A tyrosine on one strand of the target, a MliC family protein from Paradevosia shaoguanensis, meets both CDR1 and CDR3 of the starting nanobody. Nearby, a loop of leucine, alanines, serine and glycine offers nonpolar surface and exposed backbone, while lysines and acidic residues add charge to the site.

Target sequence: MRTAAAALISLSLVAPALAIEPTMQIVIPLGANAQQDLKTYQCEGIDEPLAVQYVNSEPTYLAFVPVEGEKRLFVNALAASGVKYVSGQYVWWTKGASADLYDETKGEDAPPISCTEVTDTP

Starting nanobody: QVQLVETGGGLVQPGGSLKLSCAASGSSIRHFNMGWYRQAPGKQRELVATMNVDGETYSEDSVKGRFTISRDNAKNTVYLQMNSLKPEDTAVYYCNAVDVGKGGKEYWGQGTQVTVSS

Computed backbone of the complex, before any changes:
């Protein structure tokens, strides 16, 4: 007598949990005459040009600056000259066609990354 | 495009006063950081006084208490009131405008001469 034992395959039904990253949409209302401007910079020690987007929505003035390959939101801050933008430890400071990227965690003696605006027609 | 025209320069005796005006056209100065710079013969251009979009001001130490920057957004004009003038204040004074909304796009006036001498 051969008893055919039906081997019930107990498959673990534990599927890996999908990690769903939370997302959020932040809407910044633009006022009358709101403007956007894109500027490209060549920075010392960085081969790729930096594309910086500026947003004017008075009284709000923003800059989106790539830092270490990641676009960061910078907000206008007070300055004696030029235009200063801040994002956590970083300062993006423009004066004419020049712009400097500071990392304040590196101390006051650390040189910034020095950048110059690039135009299509010299 | 933005244009800046300075007026009010001239010859004045030591201890005198002058008021410089910078009239802007082509855009509202409301979203500009405005400033006054000066250049004496054979020297580099130096900051005198600036005013941010929110009205905060900065002044070079040598002019603090004597020079006051102000603006009138309705007249699209920035001013420099200069009191207790000294021969060392002799220079060409330049108006400067920096567009905060455009990442610091910068404009300069043609300058006005201030001469302080007896």
């Amino acid at each position: 007598m051969r008893t055919a034992a039906a081997a019930l395959i107990s498959l673990s039904l534990v599927a890996p949990a999908l990690a769903i990253e939370p997302t959020m949409q932040i809407v910044i209302p633009l006022g009358a005459n709101a403007q956007q401007d894109l500027k490209t910079y060549q920075c010392e020690g960085i081969d790729e040009p930096l594309a910086v987007q500026y947003v004017n929505s008075e009284p709000t003035y923003l800059a989106f600056v790539p830092v270490e390959g990641e676009k960061r939101l910078f907000v206008n801050a007070l300055a004696a000259s030029g235009v200063k933008y801040v994002s956590g430890q970083y300062v993006w400071w423009t004066k004419g066609a020049s712009a400097d990227l500071y990392d304040e965690t590196k101390g006051e003696d650390a040189p910034p990354i020095s950048c110059t605006e690039v135009t299509d027609t010299p | 495009q933005v244009q800046l025209v300075e007026t009010g320069g001239g010859l004045v005796q030591p201890g005198g006063s002058l008021k410089l005006s910078c009239a802007a056209s082509g855009s509202s100065i409301r979203h500009f950081n405005m400033g006054w710079y000066r250049q004496a013969p054979g020297k580099q251009r130096e900051l005198v006084a600036t005013m941010n979009v929110d009205g905060e001001t900065y002044s070079e130490d040598s002019v603090k208490g004597r020079f006051t920057i102000s603006r009138d957004n309705a007249k699209n004009t920035v001013y420099l009131q200069m009191n207790s003038l000294k021969p060392e204040d002799t220079a060409v004074y330049y108006c400067n405008a920096v567009d905060v909304g455009k990442g610091g796009k910068e404009y300069w006036g043609q300058g006005t001469q201030v001469t302080v001498s007896s």

Numbering runs sequentially along each chain, without an antibody scheme. Every structure and outcome here reflects a computational prediction of the interface, and none is a laboratory measurement. Each candidate is made from, and compared with, the best design so far, called the template. Replacements are always in the binder.

## Candidate 1: CDR2 and CDR3

D54->L + G103->N is predicted to weaken binding sharply. In the template, D54 only grazes the target's L78, while G103 makes a backbone hydrogen bond to the target's T94. The candidate cannot be placed reliably on the target, so there are no new contacts to read, and this pair alone cannot show which replacement is responsible.

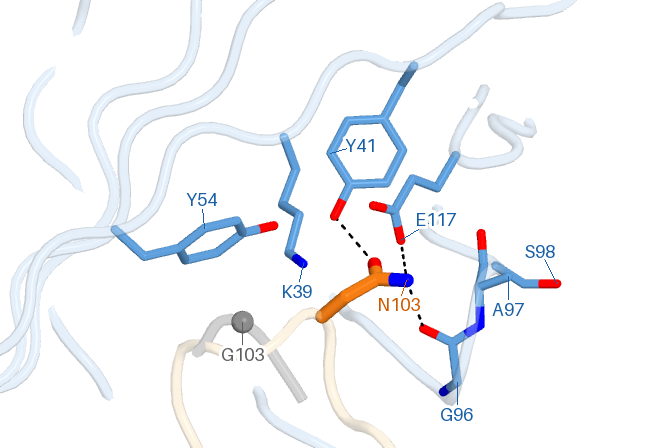
G103->N near the target's K39, Y41, Y54 and G96, with the old side chain gray, the new one orange and target residues blue. In every panel, a dashed line is a polar contact in that particular model; the discussion ignores those that don't recur across predictions.

## Candidate 2: Leucines in CDR1 and CDR3

With H31->L + G101->L, predicted affinity falls steeply. H31 originally rests against the target's Y61, and G101 lightly brushes the target's Y54, N56 and Y61. Leucine might seem a natural partner for those rings, but no dependable binding pose emerges, and the two effects cannot be separated here.

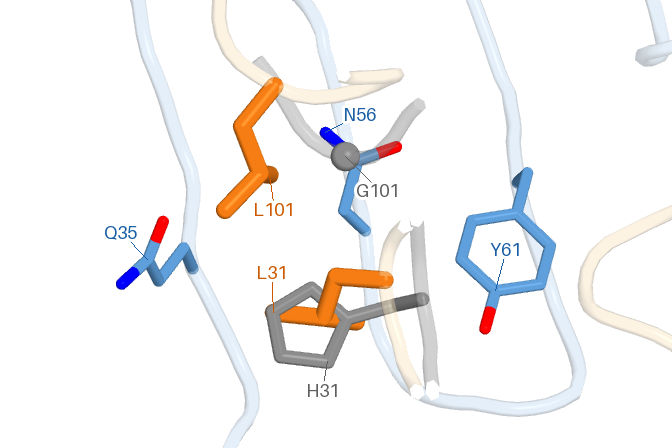
H31->L + G101->L beside the target's Q35, N56 and Y61.

## Candidate 3: Position 103 alone

G103->N by itself greatly reduces predicted binding. The pose again becomes uncertain, so this replacement is enough to account for candidate 1. Glycine fits tight spaces and adopts backbone angles that other residues find costly, and the hydrogen bond to the target's T94 may depend on either property.

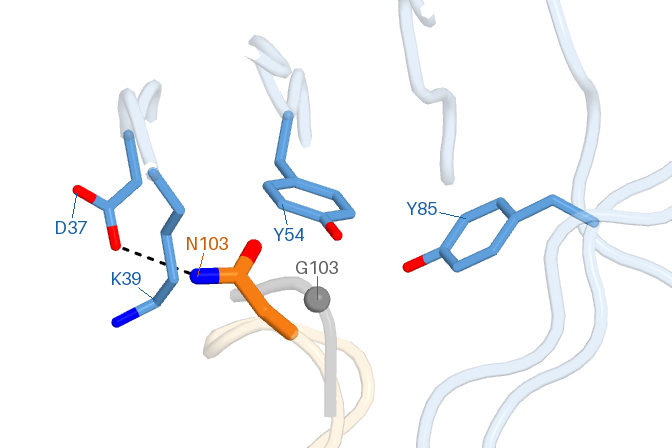
G103->N with the target's D37, K39, Y54 and Y85.

## Candidate 4: Late in CDR3

Predicted affinity drops far below the template's with E106->Y. The glutamate lies against the target's G96, next to K95, whereas the tyrosine variant has no trustworthy pose. A plausible reading is that a flexible acid suits this lysine-bearing edge better than a bulky, neutral ring.

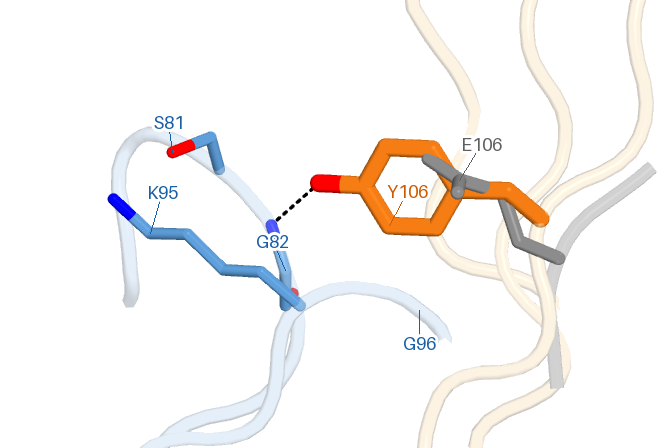
E106->Y near the target's S81, G82, K95 and G96.

## Candidate 5: Position 101 alone

G101->L is predicted to weaken binding severely. The glycine's light contact with the target's Y54, N56 and Y61 gives way to an unsettled complex, which suffices to explain candidate 2 and leaves H31->L unjudged. A branched, wholly nonpolar side chain may fit poorly beside the polar N56.

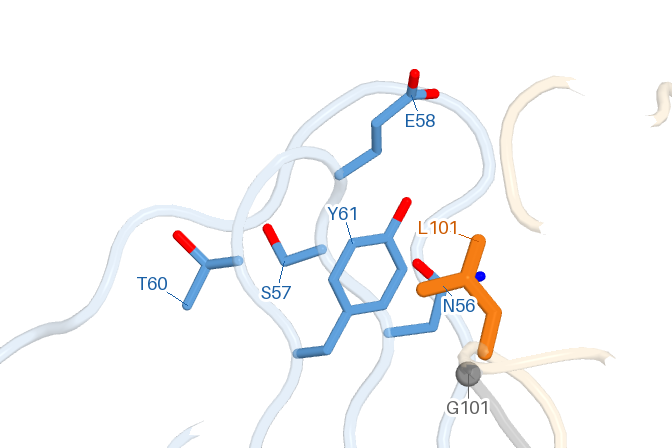
G101->L, laid onto the earlier design's pose, with the target's N56, E58 and Y61.

## Candidate 6: A pair within CDR3

Predicted binding is improved by V98->L + K102->E. V98 touches only the target's G82, but the longer leucine also reaches V83 and K95. At position 102, lysine makes a backbone hydrogen bond to the target's K39, and the incoming glutamate sits near the like charge of the target's D37. The binder's E106 also loses its contact with G96.

The wider nonpolar packing seems the likelier source of the gain, although neither replacement is tried alone. Both are carried forward in the new template.

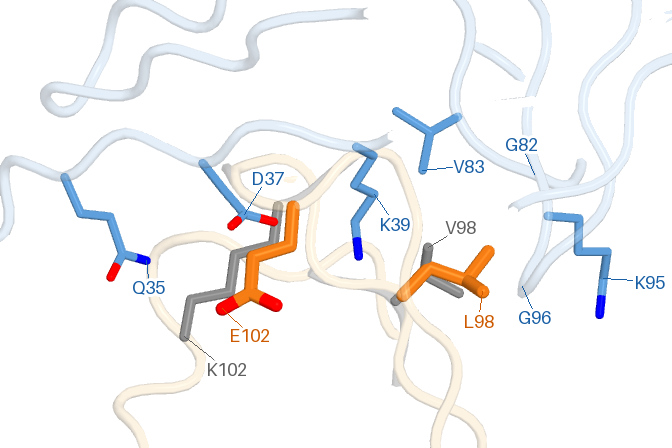
V98->L + K102->E among the target's D37, K39, G82, V83 and K95.

## Candidate 7: CDR1 and CDR3

On the new template, S28->T + G103->N brings a large fall in predicted affinity. S28 has no lasting contact with the target, while G103 bonds through its backbone to the target's T94. The pose becomes unreliable, as it does with G103->N alone, so that replacement is the probable cause.

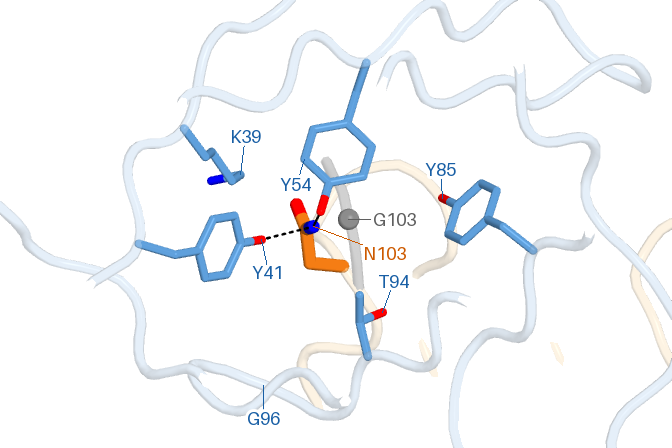
G103->N surrounded by the target's K39, Y41, Y54, Y85 and T94.

## Candidate 8: A charge reversal in CDR3

D99->R is predicted to weaken binding greatly. The aspartate has no steady partner on the target, and the arginine variant cannot be positioned with confidence, so contacts do not explain the loss. D99 may help shape the loop between the binder's L98 and V100, both of which touch the target.

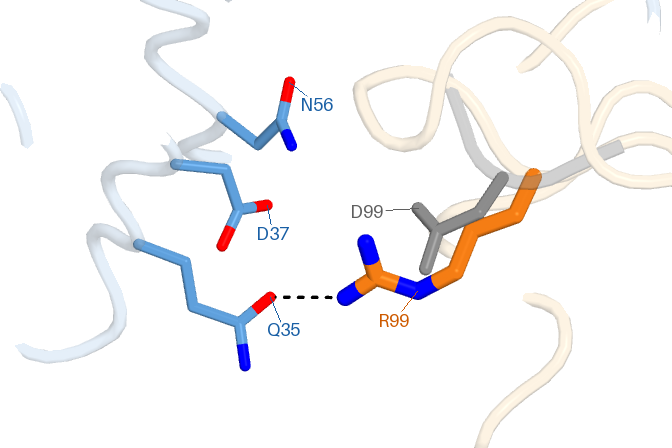
D99->R near the target's Q35, D37 and N56.

## Candidate 9: Position 33 in CDR1

Predicted binding is much reduced with N33->I. Asparagine hydrogen-bonds to the backbone of the target's G82, and with isoleucine no clear pose remains. A hydrocarbon side chain cannot make that bond and would probably leave a backbone polar group covered but unpaired.

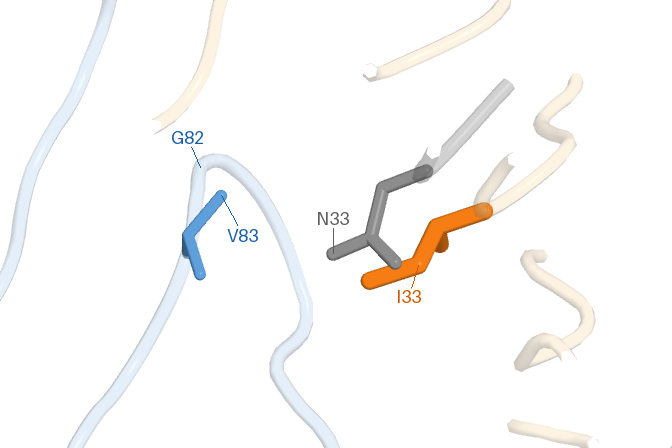
N33->I beside the target's G82 and V83.

## Candidate 10: Proline in CDR2

T50->P leaves predicted binding about the same. Threonine hydrogen-bonds to the backbone of the target's A80, whereas proline only skims that residue. This bond appears dispensable, a reminder that hydrogen bonds differ in value. With no gain, the template keeps T50.

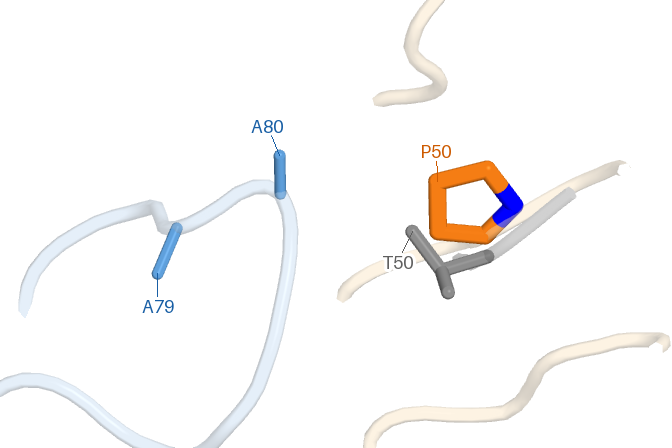
T50->P next to the target's A79 and A80.

## Candidate 11: Position 101 again

With G101->R, predicted affinity holds roughly level. Where glycine makes only faint contact, arginine lies against the target's Q35, N56 and Y61, with a backbone hydrogen bond to N56. Meanwhile the binder's V100 loses contact with the target's N76, which may offset the additions.

The position can therefore take a large residue, and arginine's flexibility and polar tip may suit it better than leucine's branching. The template retains glycine.

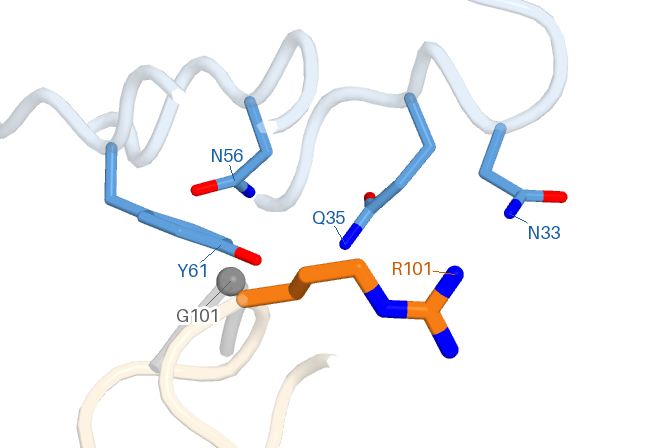
G101->R with the target's N33, Q35, N56 and Y61.

## Candidate 12: CDR1 and the base of CDR3

H31->T + N96->Q is predicted to weaken binding. Threonine still meets the target's Y61, and glutamine, like the asparagine before it, hardly reaches the target's K95. The differences lie elsewhere: the binder's Y37 gains a hydrogen bond to K95 and T50 settles against A80, but L98 loses its packing on K95 and E106 its salt bridge to it.

That exchange of partners around K95 may be a poor trade, though the loss cannot be assigned to either replacement.

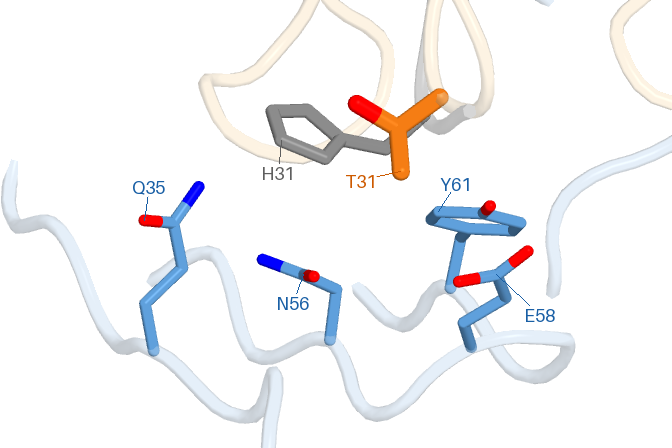
H31->T near the target's Q35, N56, E58 and Y61.

## Candidate 13: Positions 58 and 103

Predicted affinity falls a long way with Y58->L + G103->S. In the template, Y58 covers the target's A79 and A80, and G103 bonds to T94. The candidate yields no credible pose. Even serine may be too much at position 103, but losing the ring at 58 could also be responsible.

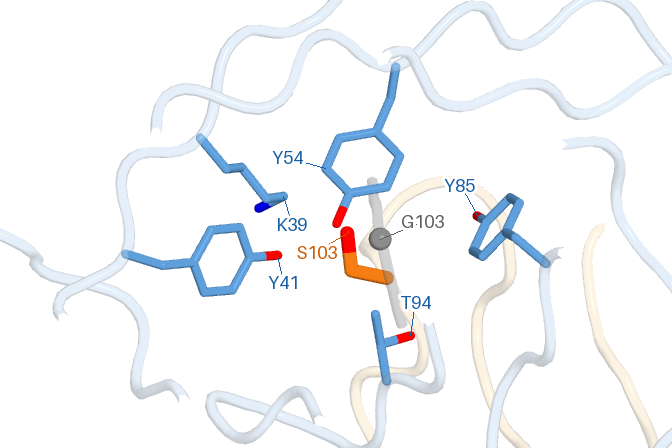
G103->S among the target's K39, Y41, Y54, Y85 and T94.

## Candidate 14: Position 58 alone

Y58->F is predicted to strengthen binding. Phenylalanine covers the target's A79 and A80 just as tyrosine does, so the contacts do not reveal why. One inference is that the hydroxyl adds little beside these alanines and costs something to remove from water. The replacement joins the template.

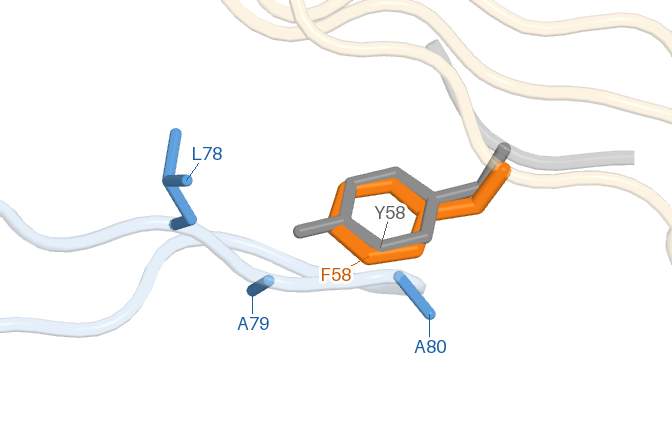
Y58->F beside the target's L78, A79 and A80.

## Candidate 15: Position 56 in CDR2

Predicted binding is essentially unchanged by E56->Y. Both glutamate and tyrosine lean on the target's L78, and the ring finds no further partner. The contact seems to need only some side-chain carbon, which either residue supplies. E56 stays.

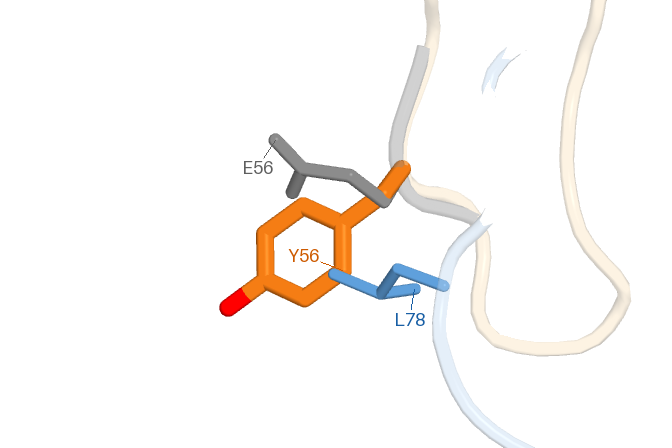
E56->Y next to the target's L78.

## Candidate 16: CDR1 and CDR2

H31->Q + D54->I produces a steep fall in predicted affinity. The template has H31 against the target's Y61 and D54 at the fringe of L78, but the candidate's placement is uncertain. Glutamine gives up a ring and isoleucine a charge, and either could matter. Neither is kept.

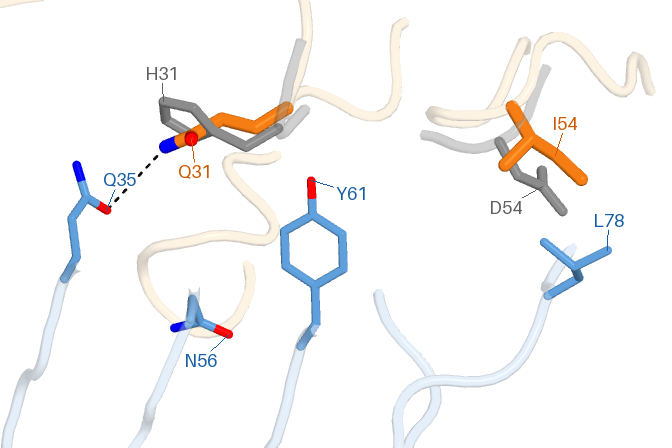
H31->Q + D54->I with the target's Q35, N56, Y61 and L78.

## What the target favors

The best design is candidate 14, carrying Y58->F + V98->L + K102->E. Its interface is modelled with confidence, and its predicted binding is far better than that of the starting nanobody.

Final nanobody: QVQLVETGGGLVQPGGSLKLSCAASGSSIRHFNMGWYRQAPGKQRELVATMNVDGETFSEDSVKGRFTISRDNAKNTVYLQMNSLKPEDTAVYYCNALDVGEGGKEYWGQGTQVTVSS

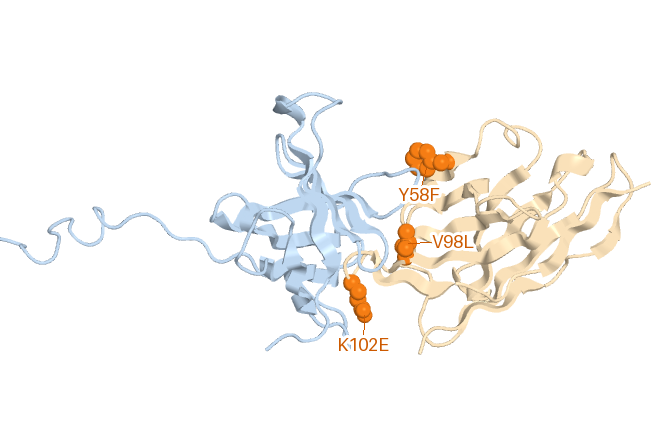
The whole final complex, with the target pale blue, the binder pale orange and side chains that differ from the start as orange spheres.

The predictions favor nonpolar cover for the target's L78 to V83 stretch: phenylalanine at binder position 58 over A79 and A80, and leucine at 98 against G82, V83 and K95. Exposed backbone there suits small polar partners, with the binder's N33 bonding to G82 and N52 to A79. The target's Y61 is met by H31, V53 and V100, and V100 also makes a backbone bond to Y85.

Along CDR3, the modelled interface relies on backbone hydrogen bonds from positions 102, 103 and 104 to the target's K39, T94 and G96, with glycine favored at 103. Salt bridges join the binder's E106 to K95 and R30 to E58. E102 is retained despite its closeness to the target's D37, but has no demonstrated benefit of its own.

Positions 50, 56 and 101 tolerate proline, tyrosine and arginine respectively, without predicted gain. The predictions argue against asparagine at 103, leucine at 101, isoleucine at 33, arginine at 99 and tyrosine at 106. They also suggest caution at 31 and 54, which are changed only in pairs that lower predicted affinity.